Student: A tryptophan stands out on a helix of the target, an Fe2OG dioxygenase domain-containing protein from Pseudomonadota. Its sequence is: MKLSGDYHGEGYALLQGLITPATARELLGAVKASLDEVSTAAQDHMLDAAVLKRPTYAAYGPNHRVLSGFHWGLTPAVADLVQRELAPTYSYFRVYRGGDVCLVHSDREACEHSLSLTLGYSDGKPWPLDLSRRRLQGVEKTSADFGEDEYSAVSMNVGDAVLYQGIRYRHGRVTPNPNRWSAHIFLHWVDASGLFAGEAFARAPTRQAVDFDLA

The starting minibinder is: DFIKKFFSLFDKFYKLATEDNRKDIEEQKKFALDNLEALEDIYKKFKKEYKNLPESKKAVADQVKDLMKGLIKQFKKVLARRFGDIDILKN

How does the binder meet that tryptophan?

Tutor: Every structure and binding effect here is computed, and none is measured. Binder helices 1 and 3 flank the target's W72, with F10 and Y14 on one side and L71, Q74 and V78 on the other. Nearby, binder Q63 hydrogen-bonds to the target's T23 and the backbone of L18 and T20.

Student: With that design as the baseline, take V60I+G70L. In helix 3, V60 rests on target A22, and G70 grazes target W72, G73 and P76.

Tutor: This candidate is predicted to be severely damaging, and no reliable bound arrangement emerges. Leucine may not fit where glycine lets the helices approach closely, though either replacement could contribute.

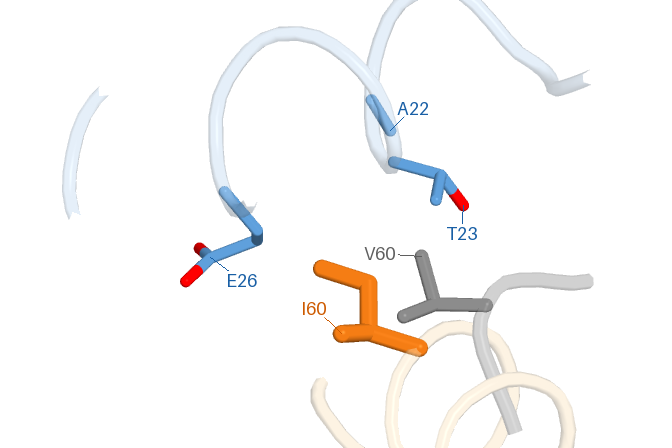
V60I near target A22, T23 and E26, with the old side chain gray, the new one orange and target residues blue. The close-ups each come from a single predicted structure, whose polar contacts are dashed; the text follows the consensus of the predictions, so the two can differ.

Student: What about R22Y+V78T? The binder's loop residue R22 has no lasting target contact, while V78 lies against target W72 and F201.

Tutor: The pair is computed to be favorable and becomes the baseline. Y22 stays off the interface, and T78 keeps W72. Binder T18 now reaches F201 and Q74 reaches P76, while F10 and Y14 leave target R65. Threonine preserves valine's branched shape, but neither replacement can take sole credit.

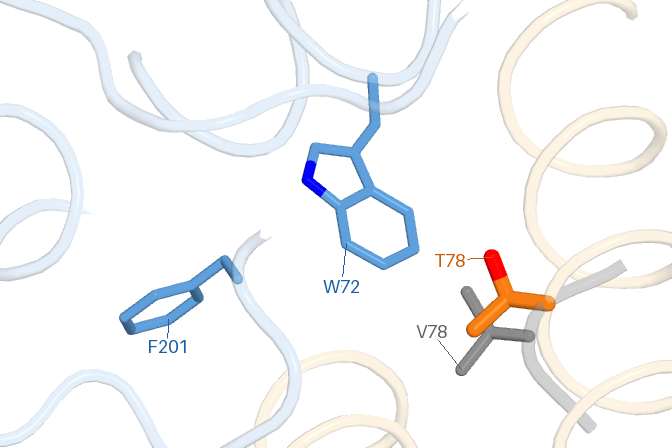
V78T beside target W72 and F201.

Student: And F7Q+V60W? F7, in helix 1, covers target G69, and V60 sits on A22.

Tutor: That is predicted to be highly damaging. Q7 turns to target R65, W60 moves to T23 and E26, and binder Q74 loses P76. Uncovering G69 and forcing in a bulky ring could each disturb the fit.

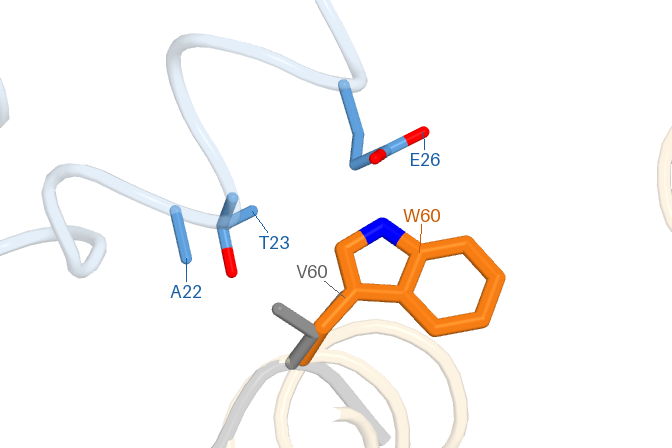
V60W with target A22, T23 and E26.

Student: In A17V+I86K, neither old residue, in helix 1 or helix 4, steadily touches the target.

Tutor: The candidate is predicted to be advantageous, so both replacements stay. V17 meets target F201, while K86 makes no steady contact. Binder F10 regains R65 and L71 gains G73, though L67 loses L74. Valine may supply useful nonpolar surface, but its effect isn't isolated.

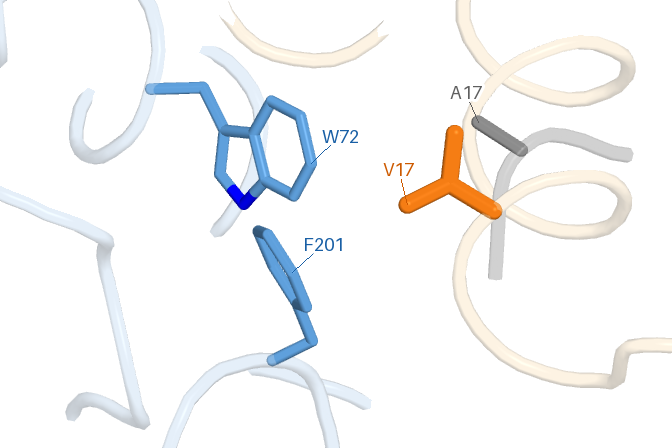
A17V near target W72 and F201.

Student: E26S+K77I changes binder helices 2 and 3, again at residues without a stable target contact.

Tutor: It is computed to be favorable and gives the new baseline. S26 remains off the target, and I77 only brushes target E85. The contacts don't explain the gain.

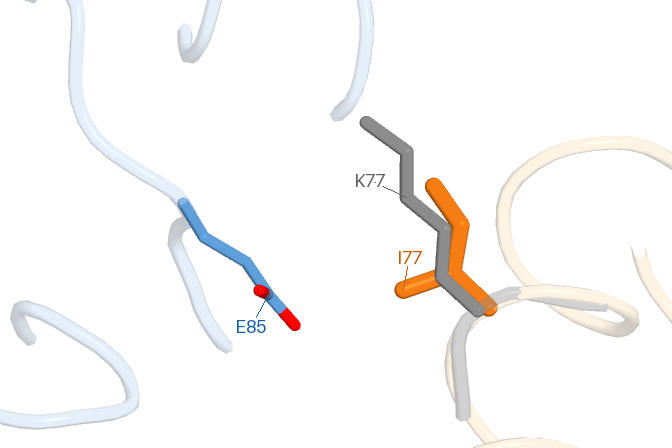
K77I beside target E85.

Student: How does D11E+V60I fare? D11, in helix 1, forms a salt bridge with target R65, and V60 touches A22.

Tutor: This one is computed to be unfavorable. E11 touches R65 without the salt bridge, I60 keeps A22, and binder R81 gains target A192. The lost charge pairing may matter, as may isoleucine's extra bulk.

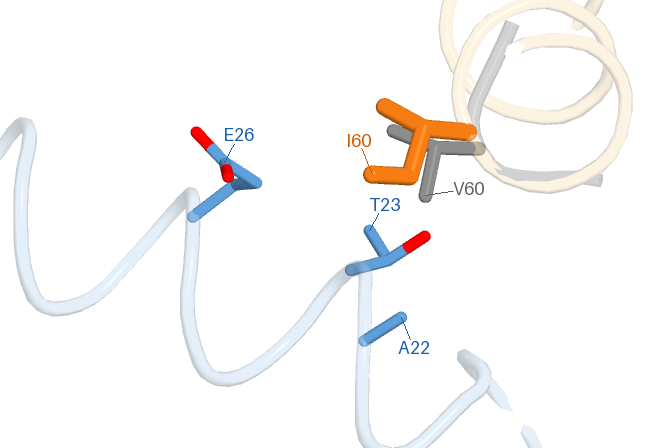
V60I with target A22, T23 and E26.

Student: Then F10L+D11E? F10 spreads across target R65, S68, G69 and W72, beside D11's salt bridge.

Tutor: The combination is predicted to be damaging. Here E11 keeps the bridge, but L10 reaches only S68 and G69, and binder Y14 loses S68. Leucine probably cannot cover this surface as a flat ring does.

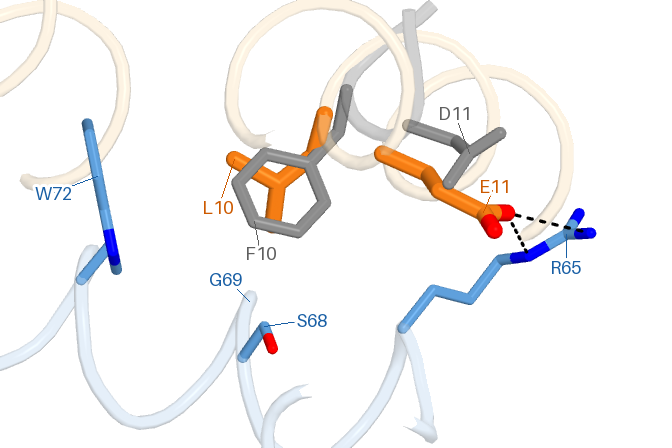
F10L+D11E against target R65, S68, G69 and W72.

Student: Consider T18S+G70Y. T18 leans on target F201, and G70 lies just off W72, G73 and P76.

Tutor: That is computed to be strongly unfavorable, with no dependable placement of the binder. Both candidates that enlarge G70 behave this way, suggesting there is little room there, although each carries another replacement.

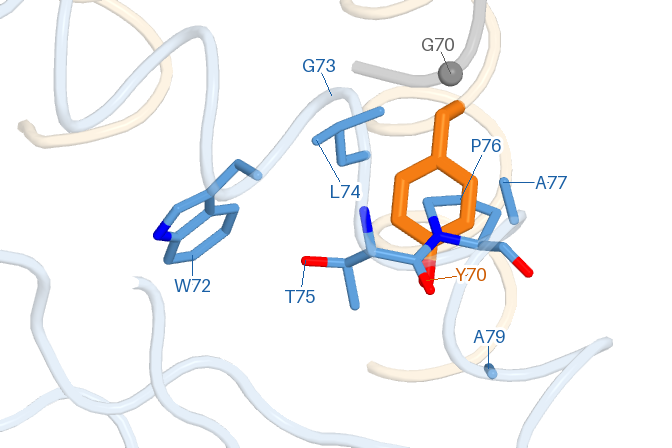
G70Y laid onto the earlier design's pose, near target W72, G73, L74, T75, P76, A77 and A79.

Student: What of D11Y+L71I? D11 pairs with target R65, and L71, in helix 3, contacts W72 and G73.

Tutor: Together they are predicted to be advantageous, and they join the baseline. Y11 hydrogen-bonds to the backbone of target P62 and N63 and lies along N63, H64, R65 and S68. I71 covers G69 and G73, while binder V17 loses a contact with W72. Tyrosine's broad ring and hydroxyl plausibly outweigh the salt bridge, and isoleucine may help too.

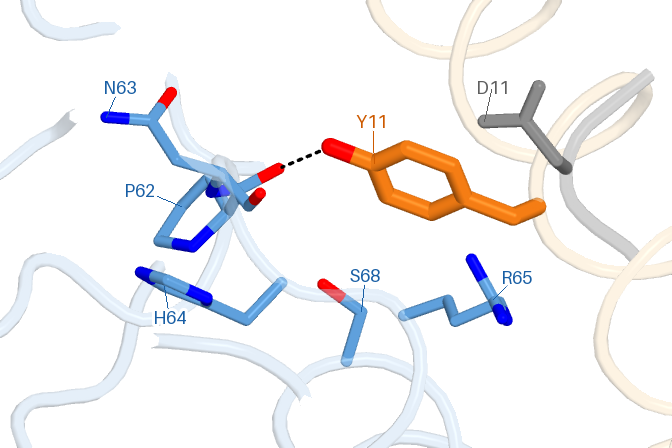
D11Y with target P62, N63, H64, R65 and S68.

Student: Take F10L+V60T. F10 now touches target S68, G69 and W72, and V60 touches A22 and E26.

Tutor: The effect is predicted to be very damaging. L10 keeps only G69, T60 shifts to T23, and binder F7 gains target V66. Y11 loses H64 and its backbone hydrogen bonds, so the ring at 10 may help position its neighbor.

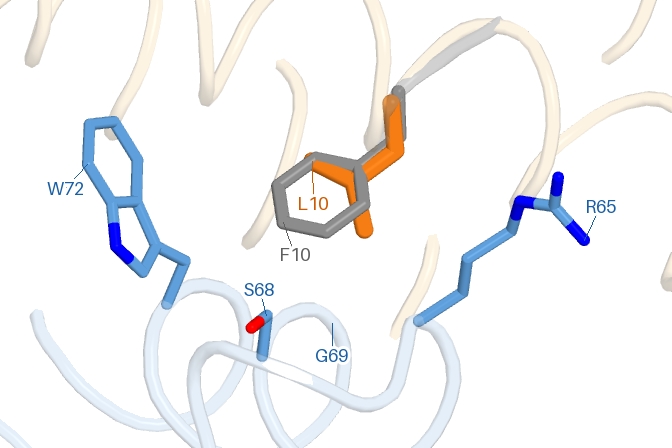
F10L near target R65, S68, G69 and W72.

Student: And A59E+V60T? In helix 3, A59 skims target T23, next to V60 on A22 and E26.

Tutor: These are predicted to be tolerated, with no real change, so the baseline stands. E59 grazes target T20, and T60 rests on T23. This edge seems to accept a valine-sized polar residue, which points to F10L as the previous candidate's main problem.

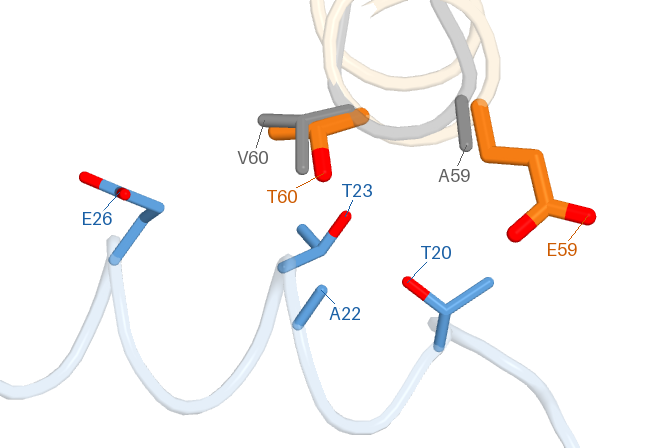
V60T+A59E with target T20, A22, T23 and E26.

Student: Suppose it is N21M+A59E. N21 is in a binder loop with no steady target contact, and A59 barely reaches T23.

Tutor: The result is computed to be neutral, and neither is kept. M21 stays clear of the target, while E59 touches and hydrogen-bonds to T20. An exposed hydrogen bond may add little because water competes for it.

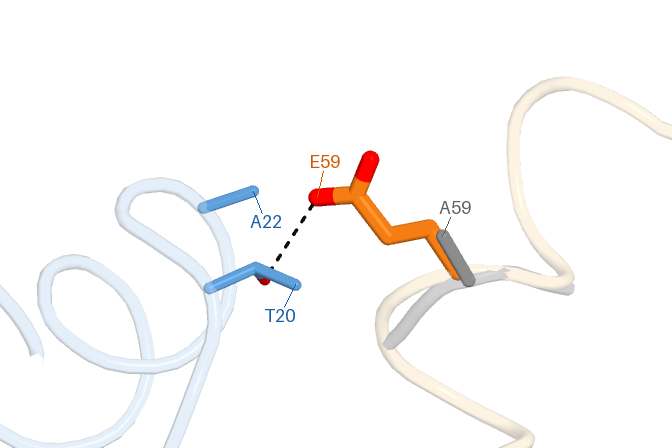
A59E beside target T20 and A22.

Student: What happens with F10L+N21M, which changes that loop residue and the ring on target S68, G69 and W72?

Tutor: It is computed to be heavily unfavorable. L10 merely brushes R65 and G69, and M21 still makes no steady contact. Binder Y11 loses S68 as F7 gains V66. Since N21M appears in a neutral candidate, the missing ring is the likelier cause.

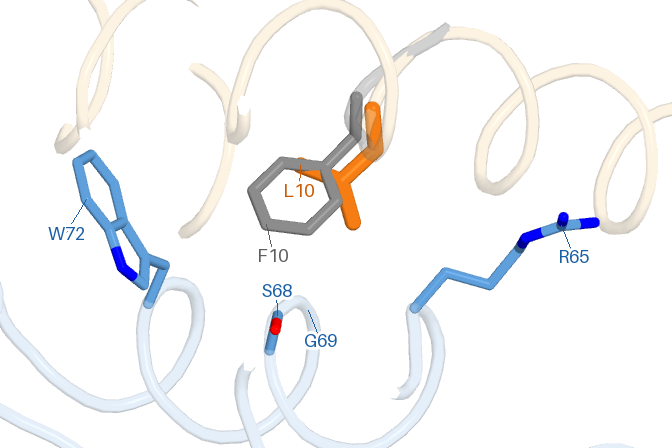
F10L with target R65, S68, G69 and W72.

Student: N21M+I71L pairs the loop change with one at I71, which sits on target G69 and G73.

Tutor: This is predicted to be damaging. M21 remains off the interface, and L71 keeps both glycines while adding W72, so added contact needn't help. Isoleucine's branch near the backbone may fit this shallow surface better.

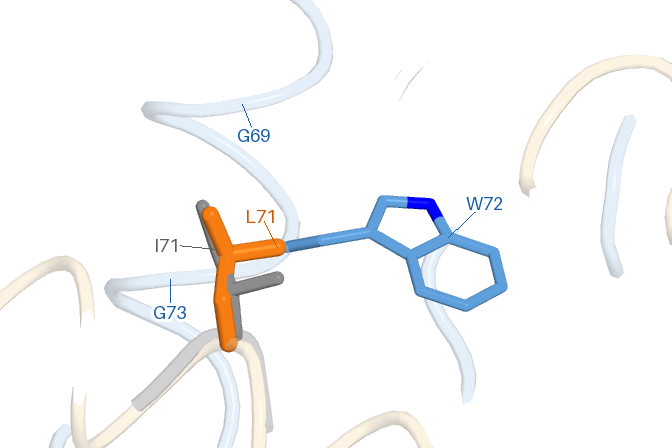
I71L against target G69, W72 and G73.

Student: And F10L+I71L? Both old residues touch target G69, with F10 also on S68 and W72, and I71 on G73.

Tutor: The candidate is computed to be strongly unfavorable. L10 retains S68 and G69, but L71 holds only W72. Binder Y11 loses H64 and its backbone hydrogen bonds, though V17 gains F201. Changing both sides of the glycine patch probably unsettles the helices.

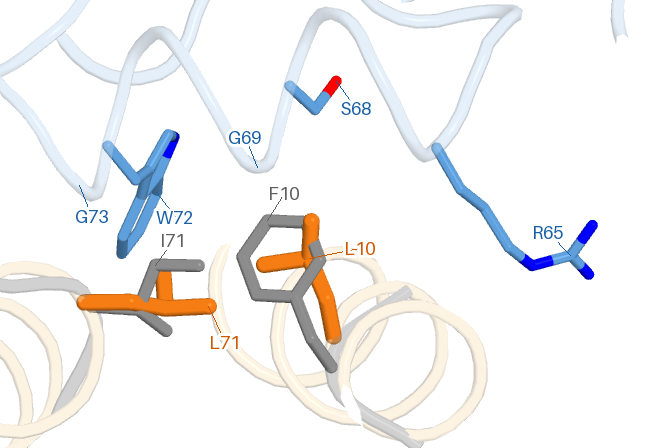
F10L+I71L with target R65, S68, G69, W72 and G73.

Student: How about F10L+Y11A? F10 covers target S68, G69 and W72, while Y11 runs along N63 to R65 and S68 and bonds to the P62 and N63 backbone.

Tutor: That is predicted to be severely damaging. L10 scarcely touches G69, A11 keeps only R65, and binder V60 loses E26. The smaller side chains presumably leave helix 1 with too little grip.

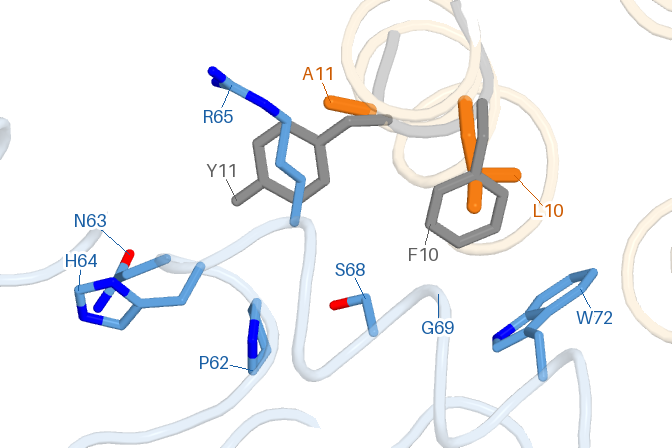
Y11A+F10L near target P62, N63, H64, R65, S68, G69 and W72.

Student: In F7L+S8D, F7 rests on target G69, and its neighbor S8 grazes R65.

Tutor: The pair is predicted to be tolerated, without a gain, and the baseline holds. L7 lightly touches R65 and G69, and D8 forms a salt bridge with R65. Binder L67 gains L74, while Y11 loses H64 and T78 loses F201. Gains and losses may cancel.

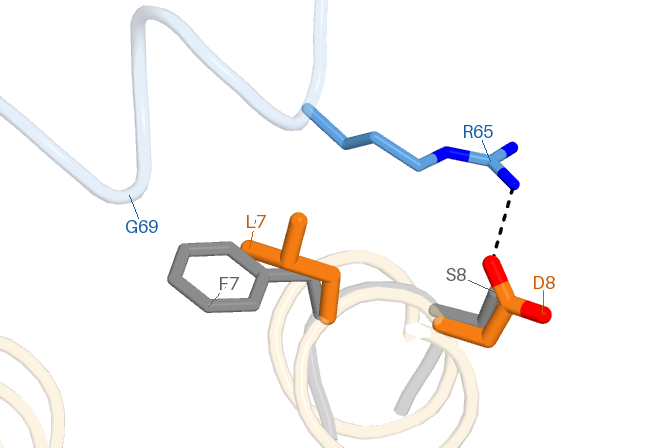
F7L+S8D with target R65 and G69.

Student: What about F10W+Y14P? Both old residues touch target S68 and W72, with F10 also on G69 and Y14 on P62.

Tutor: It is computed to be unfavorable. W10 hydrogen-bonds to S68 and keeps G69 and W72, but P14 retains only W72. Binder Y11 loses H64 and S68, and F75 loses W72. Proline removes a ring's broad surface and tends to disrupt helices, so tryptophan cannot be judged separately.

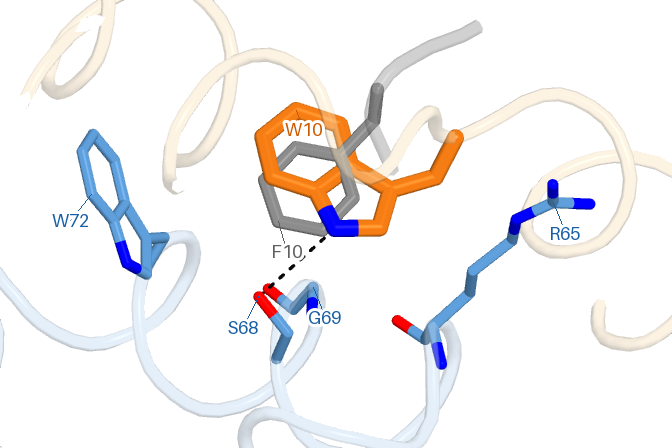
F10W against target R65, S68, G69 and W72.

Student: Which design comes out best?

Tutor: The one carrying D11Y+A17V+R22Y+E26S+L71I+K77I+V78T+I86K, which is predicted to be far more favorable than the start and has a confidently modelled interface. Its sequence is: DFIKKFFSLFYKFYKLVTEDNYKDISEQKKFALDNLEALEDIYKKFKKEYKNLPESKKAVADQVKDLMKGIIKQFKITLARRFGDKDILKN

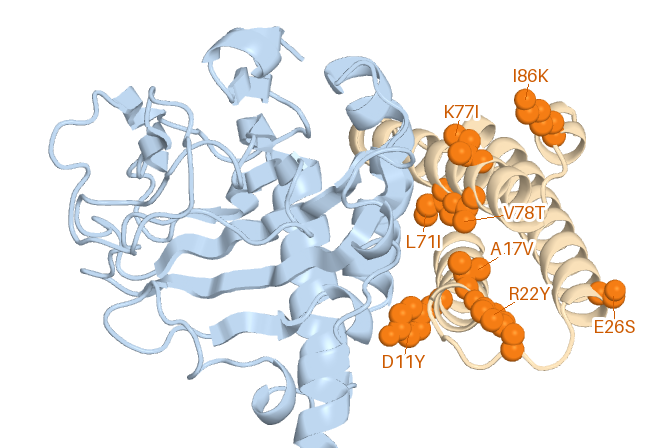
The final complex, with the target pale blue, the binder pale orange and side chains that differ from the start as orange spheres.

Student: So what does this target want from a binder?

Tutor: The predictions favor aromatic residues on helix 1: F10 over target G69 and W72, Y11 bonding to the P62 and N63 backbone, and Y14 against P62, S68 and W72. On helix 3, they favor glycine at 70, isoleucine at 71 over target G69 and G73, and a compact residue, valine or threonine, at 60.

Binder Q63's hydrogen bonds, L67 on target F70 and G73, and Q74 on W72 also carry the modelled interface, though no candidate varies them. Further along, binder T78 meets W72 and F201, and R81 forms a salt bridge with target E85.

The predictions argue against leucine at 10 or 71 and, less separably, against bulk at 60 or 70, glutamine at 7, alanine at 11 and proline at 14. Extra polar contacts from 8 or 59 bring no computed gain in the pairs tried.